# Substitutions in a nanobody against a Bacteroidota toxin

The target is a toxin from Bacteroidota, possibly just one domain of it: MTKDIVQSFLDDFKVKMMILDIVFLNNRVKNAQTLALLEIPVSKQKQIIEELAIENYSEGPIEDTNFVGSPLWVFGKSIKGHELYIKISMGLPNRSTICISFHIAEFPINYPLK

The starting binder is a nanobody, numbered sequentially rather than by an antibody scheme: QVQLQESGGGLVQSGGSLRLSCAASRNTSDINFFGWYRQAPGNQRELVASIFGSSFTEYVDSVKGRFTISRDIAENTVYLQMNSLNPEDTAVYYCKGTIVLKGKAESYWGKGTQVTVSS

Co-folded model of the target and the binder:
Amino acid sequence: MTKDIVQSFLDDFKVKMMILDIVFLNNRVKNAQTLALLEIPVSKQKQIIEELAIENYSEGPIEDTNFVGSPLWVFGKSIKGHELYIKISMGLPNRSTICISFHIAEFPINYPLK
Amino acid sequence: QVQLQESGGGLVQSGGSLRLSCAASRNTSDINFFGWYRQAPGNQRELVASIFGSSFTEYVDSVKGRFTISRDIAENTVYLQMNSLNPEDTAVYYCKGTIVLKGKAESYWGKGTQVTVSS
């Protein structure tokens, strides 16, 4: 049941991202520092989001404490030998999806579906 | 290639209800997005309600609680149930479908159906 919910979210998120694009909050210090350290171009960020699977799931849906318009979902993924903390949201109706967090994890990420 | 055909429009009293249908051609079973849009004279076409994937729905604020989008996957048909209609809902309503295949999105529009709400 939990796997089906996460898979449905990922499928729906990726369709919305494909149609309305995704915004990365790369002005946030941790995100900017991670992109610089790992030399990740913006085009690669979208590819990384496209590659998220249920095994990358960590937490969500959680309350929209970032006020981006929809519940928050947390994933983790190893990129260039570092574990990245990724937090995404569907955003507002008829607006882009949003990636709020895209940075090296400060604490180990738990993967309940792995 | 997908053809979309709207139906169910018409004239209705303020406070009334209508149900719009959007039937897809039988050449498509993999439509990943459906949206209902509307355009009043002199205005731009605007989103009203949408379904992404199988079940994720979104509504613009002006129709939340009054309109419901739903999908019958077996019949490749999407519905818009419109309740508590008011004259500001008067518009041509369009169905949009989008297929995402191999990382490429292609969108298709219906011809529209007129909804007129009298005061």
């Amino acid at each position: 049941m939990t796997k089906d919910i996460v898979q449905s979210f990922l499928d729906d998120f990726k369709v919305k991202m494909m149609i309305l694009d995704i915004v990365f909050l790369n002005n946030r210090v941790k995100n900017a520092q991670t992109l610089a350290l790992l030399e990740i171009p913006v085009s690669k960020q979208k590819q990384i989001i496209e590659e998220l699977a249920i095994e990358n799931y960590s937490e969500g849906p959680i309350e929209d404490t970032n006020f981006v318009g929809s519940p928050l979902w947390v994933f983790g993924k190893s990129i260039k030998g570092h574990e990245l903390y990724i937090k995404i949201s569907m955003g507002l109706p008829n607006r882009s999806t949003i990636c709020i967090s895209f940075h090296i994890a400060e604490f180990p990420i738990n993967y309940p579906l792995k | 290639q997908v053809q979309l055909q709207e139906s169910g429009g018409g004239l209705v009293q303020s406070g009334g209800s209508l149900r719009l249908s959007c039937a897809a051609s039988r050449n498509t079973s993999d439509i990943n997005f459906f949206g209902w849009y509307r355009q009043a004279p002199g205005n731009q076409r605007e989103l009203v309600a949408s379904i992404f994937g199988s079940s994720f729905t979104e509504y613009v604020d002006s129709v939340k609680g009054r309109f419901t989008i739903s999908r019958d996957i077996a019949e490749n048909t999407v519905y818009l149930q419109m309740n508590s209609l008011n004259p500001e809902d008067t518009a041509v309503y369009y169905c949009k479908g989008t297929i995402v295949l191999k990382g490429k999105a292609e969108s298709y529009w219906g011809k529209g159906t007129q909804v007129t709400v009298s005061s």

Every structure and outcome here is a computational prediction, and none has been tested in the lab.

Candidate 1. The binder's F52, in CDR2, rests against V15 and K16 on a target helix. Will the target be bound less tightly in the model after F52→R? Prediction: Yes, far less tightly. The variant cannot be placed on the target with confidence, so there are no new contacts to read. Arginine probably suits this spot poorly because it removes a flat, nonpolar ring and brings a positive charge near the target's K16. The starting design remains the running best.

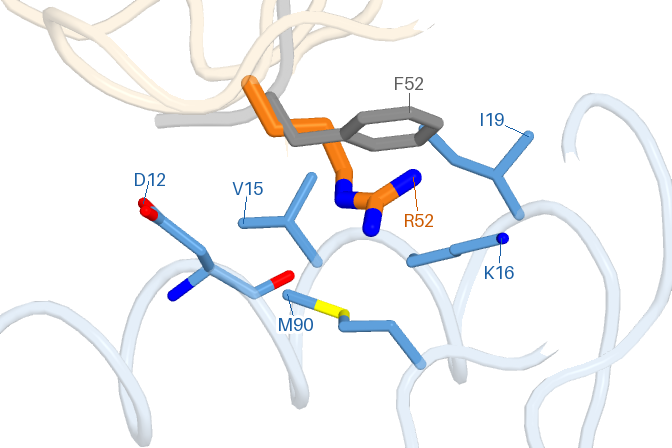
The binder's F52→R, laid onto the earlier design's pose near target D12, V15, K16, I19 and M90, with the old side chain gray, the new one orange and target residues blue. Only one of the repeated predictions is pictured each time, with dashes for its possible hydrogen bonds; the text follows the consensus of the predictions, so the two can differ.

Candidate 2. The binder's F56, also in CDR2, lies against the target's D12 and M90. Is F56→Y positive, negative or null for predicted affinity? Prediction: Positive, most likely. Tyrosine keeps both contacts, and its backbone now hydrogen bonds to D12. The ring may settle a little differently at this partly polar site, though no contact of the added hydroxyl explains the gain. Y56 joins the running best.

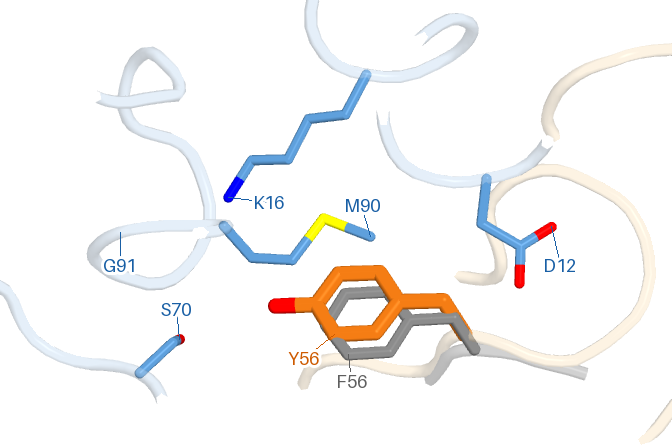
The binder's F56→Y, with target D12, K16, S70, M90 and G91.

Candidate 3. The binder's S54, in CDR2, hydrogen bonds through its backbone to the target's D12. Is the S54→R variant a stronger predicted binder than the running best? Prediction: Yes, much stronger. Arginine keeps that bond and forms salt bridges with the target's D4 and D11, while the backbone of the binder's S55 also bonds to D12. A long, positive side chain seems to suit this acidic stretch of helix, reaching charges that serine cannot. R54 is carried forward.

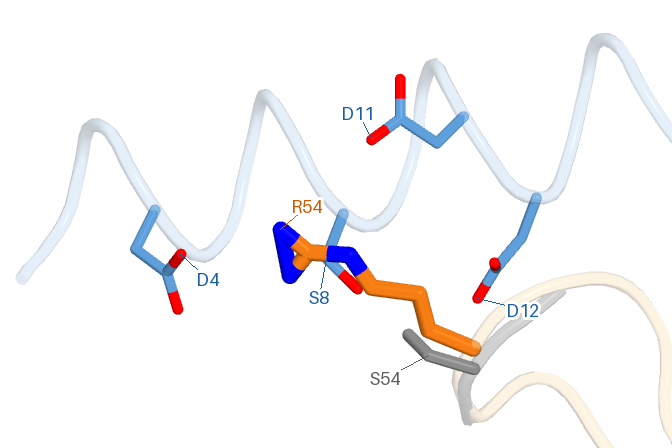
The binder's S54→R, with target D4, S8, D11 and D12.

Candidate 4. The binder's V100, in CDR3, touches the target's M18 and I19. Claim: the V100→I variant is a better binder in the model than the running best. Agree or disagree? Prediction: Agree, it binds better. Isoleucine holds on to M18 and I19 and also reaches the target's V15. Its extra carbon probably covers more of this hydrophobic patch while preserving valine's branched shape. The running best now carries Y56, R54 and I100.

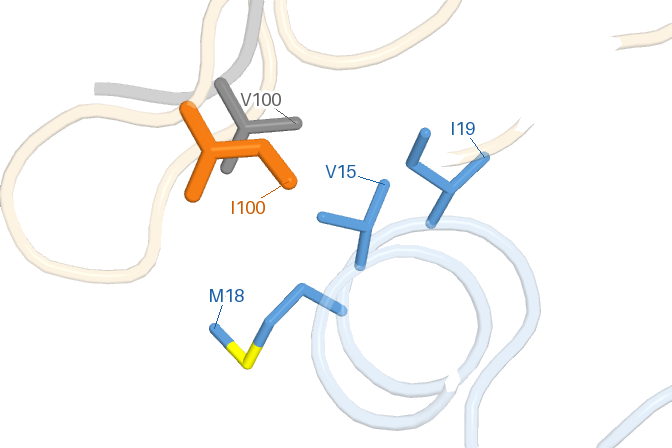
The binder's V100→I, with target V15, M18 and I19.

Candidate 5. The binder's E58, in CDR2, forms a salt bridge with the target's K16, leans on P93 and hydrogen bonds to the backbone of N94. Would E58→R change predicted binding relative to the running best? Prediction: Yes, it binds far more weakly. No dependable arrangement of the complex emerges. Reversing the charge removes the partner of the target's K16 and likely adds repulsion in its place. E58 stays.

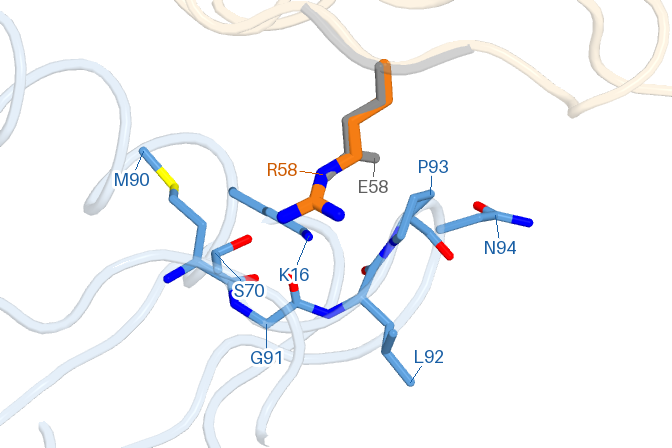
The binder's E58→R, laid onto the earlier design's pose, with target K16, S70 and M90 through N94.

Candidate 6. In the running best, the binder's F52 sits against the target's V15, K16 and L20. Is the target expected to be bound less tightly after F52→Q? Prediction: Yes, much less tightly. Glutamine still touches V15 and K16 and hydrogen bonds to the target's D12 backbone, but it loses L20 and the binder shifts position. Binder E58 gains packing against target K16, while binder N32 leaves target V15, and binder R54 and S55 lose hydrogen bonds to target D12 and S8, respectively. A flexible, polar side chain apparently cannot seat the loop as the ring does, so F52 is retained.

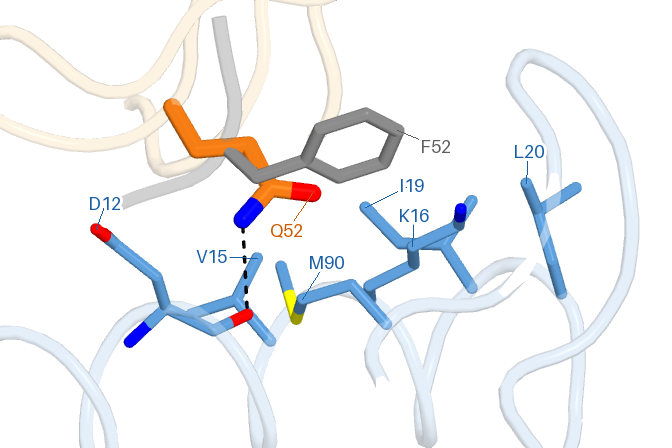
The binder's F52→Q, with target D12, V15, K16, I19, L20 and M90.

Candidate 7. The binder's E58 pairs with the target's K16 and contacts the loop residues P93 and N94. How does E58→F rate for predicted affinity: positive, negative or null? Prediction: Strongly negative, most likely. The model finds no trustworthy way to dock this variant. A ring could in principle stack on proline, but it offers neither a salt bridge nor a side-chain hydrogen bond, which is the likely problem. The substitution is dropped.

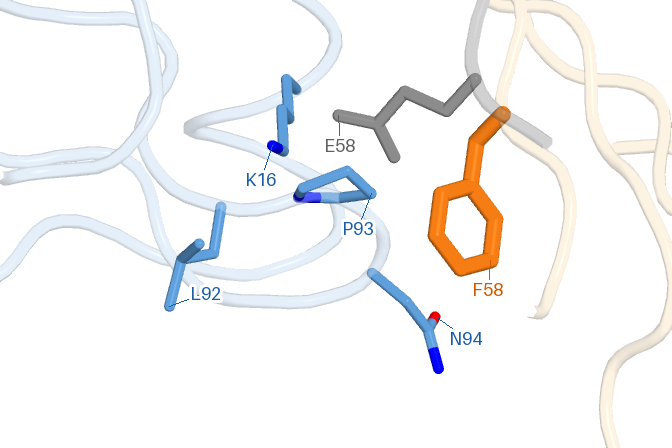
The binder's E58→F, with target K16, L92, P93 and N94.

Candidate 8. In the running best, the binder's R54 makes a salt bridge with the target's D4, lies along S8 and bonds through its backbone to D12. Does the model make the R54→T variant a stronger binder than the running best? Prediction: No, weaker. Threonine retains only the backbone bond to D12. Like the original serine, it is short and neutral, which suggests that arginine's reach and charge are what help here. R54 stays.

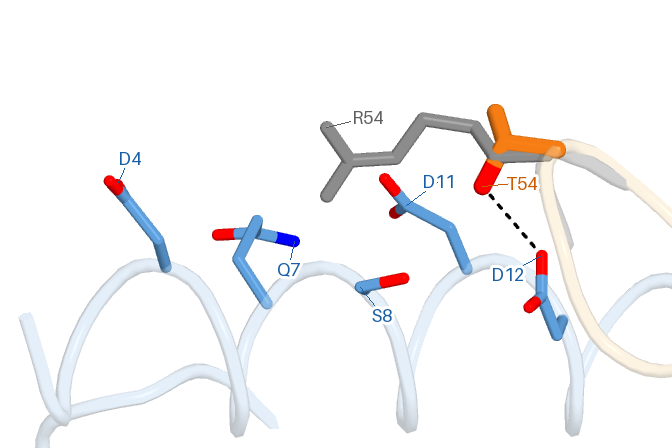
The binder's R54→T, with target D4, Q7, S8, D11 and D12.

Candidate 9. The binder's Y56 rests on the target's D12 and M90, with a backbone hydrogen bond to D12. Claim: the Y56→S variant is a better predicted binder than the running best. Agree or disagree? Prediction: Disagree; it binds far worse. Serine keeps the D12 contacts and adds a side-chain hydrogen bond to that residue, but it no longer reaches M90, and the binder's S55 loses its own side-chain bond to D12. The ring shared by tyrosine and phenylalanine seems to matter more than a hydroxyl alone. Y56 is kept.

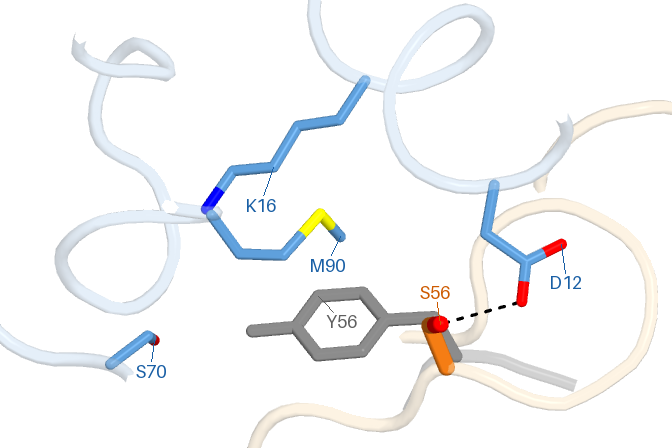
The binder's Y56→S, with target D12, K16, S70 and M90.

Candidate 10. The binder's E58 links the target's helix, at K16, to its loop, at P93 and N94. Would the model have the E58→S variant binding any differently from the running best? Prediction: Yes, far more weakly. Its placement on the target is too uncertain to interpret. Serine is small and neutral, so crowding or repulsion is an unlikely cause, and the loss of glutamate's own interactions is the simpler explanation. The running best is unchanged.

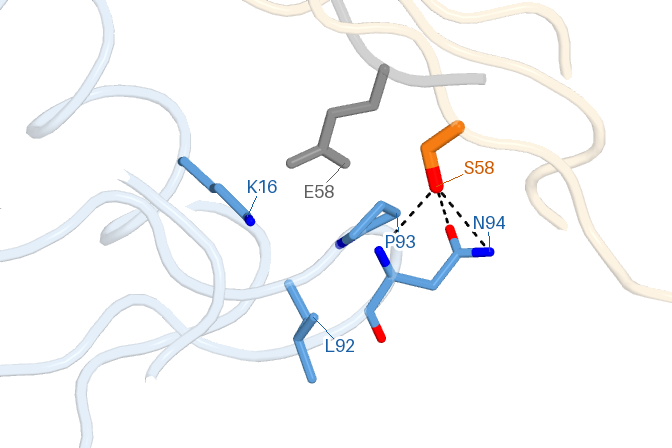
The binder's E58→S, with target K16, L92, P93 and N94.

Candidate 11. The binder's T98, in CDR3, touches the target's I19. Will predicted binding be looser after T98→I? Prediction: No, about equally tight. Isoleucine makes the same contact, and the binder's F52 now meets I19 too. Both threonine and isoleucine branch close to the backbone and appear to fit, with the extra hydrophobicity buying nothing clear. The running best keeps T98.

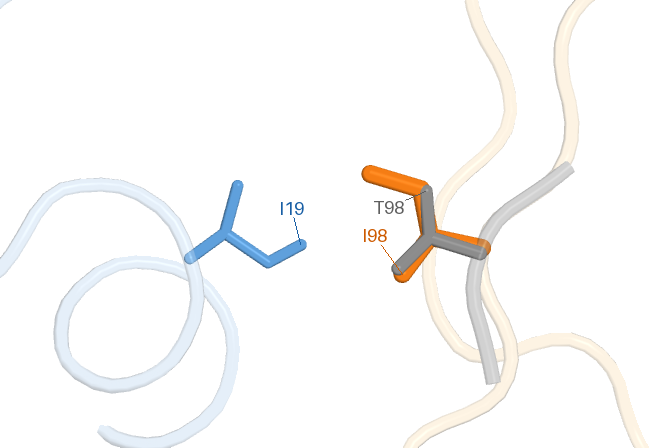
The binder's T98→I, with target I19.

Candidate 12. The target's I19 is again the contact in question, made by the binder's T98. Rate T98→R as positive, negative or null for computed affinity. Prediction: Negative, most likely, and by a wide margin. Arginine only grazes I19. Binder S50, F52 and E58 pick up contacts with target N94, I19 and K16, respectively, but binder N32 leaves target V15, and binder R54 and S55 lose hydrogen bonds to target D12 and S8. A long, charged side chain probably fits badly beside this hydrophobic patch and disturbs the surrounding interface. T98 stays.

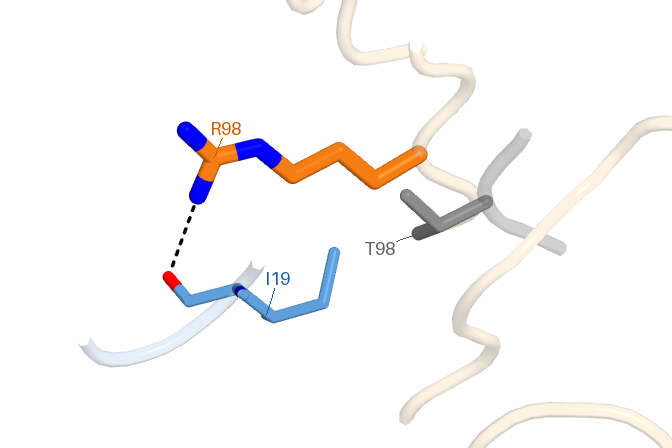
The binder's T98→R, with target I19.

Candidate 13. The binder's N32, in CDR1, sits against the target's V15. Is the N32→M variant expected to be a stronger binder than the running best? Prediction: No, much weaker. Methionine still touches V15, but the binder's I100 no longer does, and the binder's S55 loses its hydrogen bond to target S8 and its backbone bond to target D12. Although methionine is a natural chemical match for valine, its length may displace neighbors that already fit well. N32 is retained.

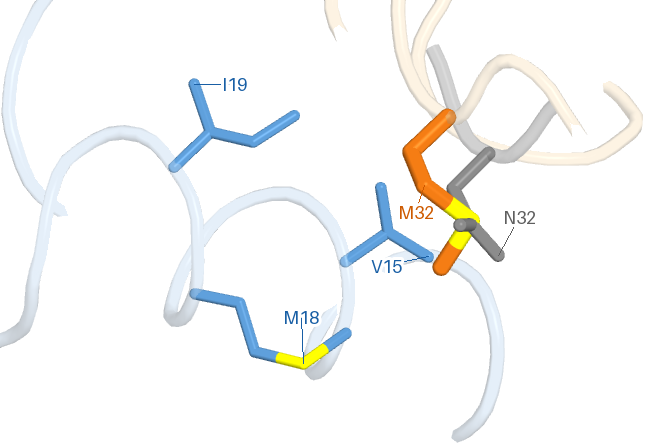
The binder's N32→M, with target V15, M18 and I19.

Candidate 14. The binder's S55, in CDR2, hydrogen bonds to the target's S8 and D12 through its side chain, and to D12 through its backbone. Claim: the S55→G variant binds better in the model than the running best. Agree or disagree? Prediction: Disagree; it's about equal. Glycine keeps only the backbone bond. Binder F52 and G53 gain contacts with target D12, and binder R54 hydrogen bonds to target S8, while binder F52 and I100 lose target L20 and I19, respectively. The loop seems able to compensate for the missing hydroxyl. With no clear gain, S55 stays.

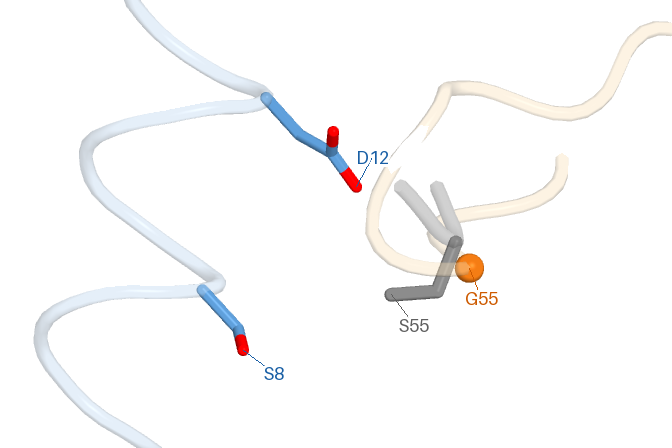
The binder's S55→G, with target S8 and D12.

Candidate 15. The binder's E58 offers its carboxylate to the target's K16 and also meets P93 and the N94 backbone. Would E58→N make any difference to predicted binding, compared with the running best? Prediction: Yes, it is far weaker. The model again fails to settle on a reliable complex. Asparagine can hydrogen bond, but it is shorter than glutamate and uncharged. Arginine, phenylalanine, serine and asparagine all lack the negative charge, which points to the salt bridge as the likely common cause. E58 is kept.

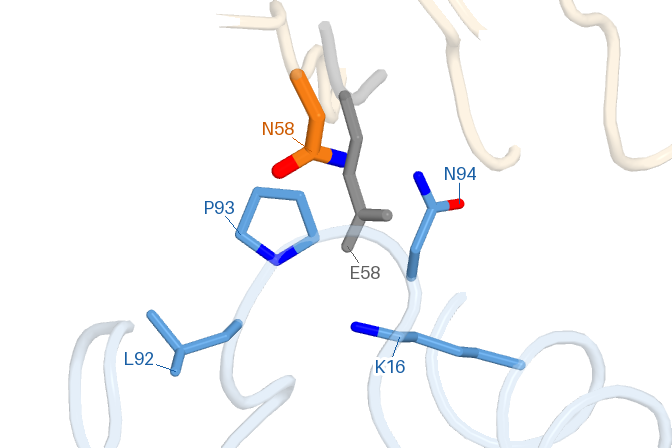
The binder's E58→N, with target K16, L92, P93 and N94.

Candidate 16. The binder's G53, in CDR2, just brushes the target's D12 and V15. Will the target be held less tightly in the model after G53→V? Prediction: No, about as tightly. Valine rests against target D11 and bonds through its backbone to D12. Binder F52 trades target L20 for D12, and binder R54 gains contacts with target S8 and D11, while binder S55 loses its bond to S8 and its backbone bond to D12. There appears to be room for valine, but gains and losses seem to cancel. G53 remains.

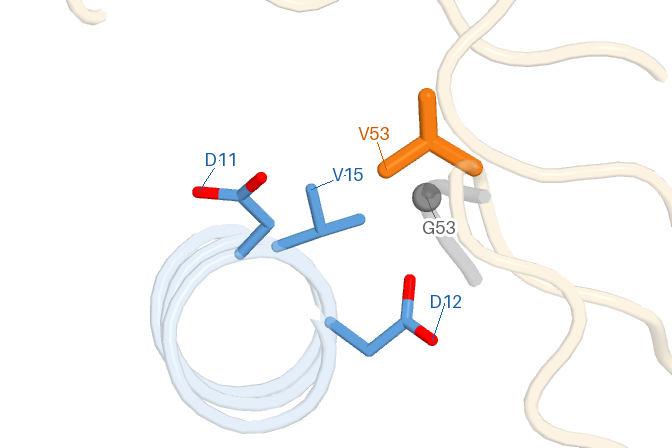
The binder's G53→V, with target D11, D12 and V15.

Candidate 17. The ring of the binder's F52 spans the target's V15, K16 and L20. Is F52→L positive, negative or null for modelled affinity? Prediction: Very negative, most likely. Leucine touches target D12, V15 and K16 but misses L20, and the binder's S55 loses its hydrogen bonds to target S8 and D12. Taken with arginine and glutamine, this suggests that the site needs the ring's size and shape, and that hydrophobicity alone is not enough. F52 stays.

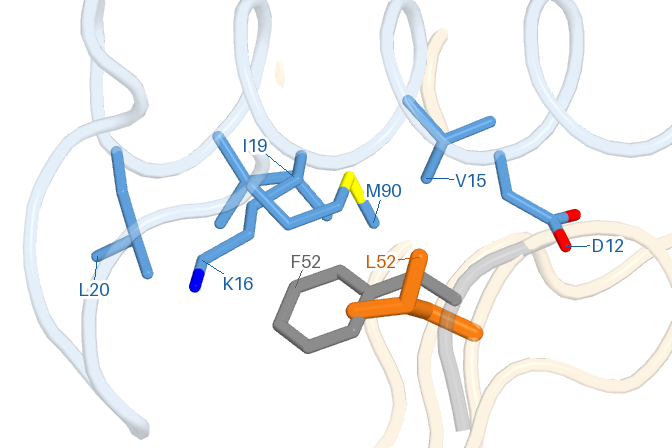
The binder's F52→L, with target D12, V15, K16, I19, L20 and M90.

The best design overall comes from candidate 4 and combines F56→Y, S54→R and V100→I. It has a confidently modelled interface and is predicted to bind far better than the starting nanobody.

Its sequence is: QVQLQESGGGLVQSGGSLRLSCAASRNTSDINFFGWYRQAPGNQRELVASIFGRSYTEYVDSVKGRFTISRDIAENTVYLQMNSLNPEDTAVYYCKGTIILKGKAESYWGKGTQVTVSS

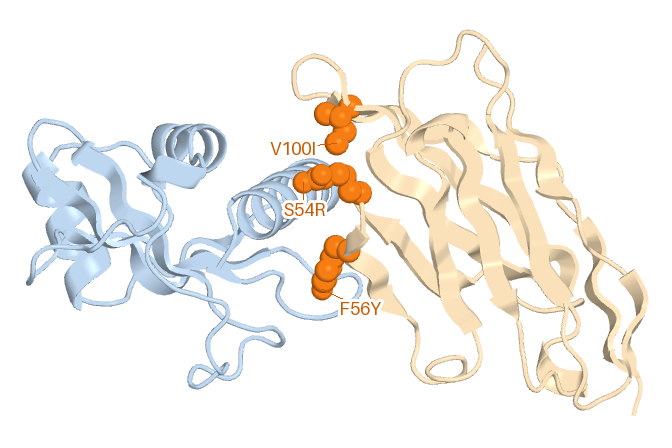
The whole final complex, with the target pale blue, the binder pale orange and the side chains that differ from the start shown as orange spheres.

So what does this target want from a binder? The predictions favor a CDR2 that matches both its charges and its nonpolar surfaces. That means glutamate at binder position 58 to pair with target K16, and arginine at 54 to reach the acidic stretch around target D4 and D11. It also means aromatic rings: phenylalanine at binder position 52 against target V15, K16 and L20, and tyrosine at 56 against target D12 and M90. Backbone hydrogen bonds from binder residues 54 to 56 gather on target D12.

Over the target's hydrophobic V15, M18 and I19, the predictions favor isoleucine at binder position 100, a compact, branched side chain at 98 and the original asparagine at 32. Binder F33 and L47 also touch target I19 and N94, respectively, but are untested. Binder positions 53 and 55 tolerate valine and glycine, respectively, with no clear benefit.

The changes to avoid, going by the predictions, are removing the binder's negative charge at 58, giving up the ring at 52 or 56, swapping the arginine at 54 for a short, neutral residue, and placing long side chains such as methionine at 32 or arginine at 98 beside the target's hydrophobic patch.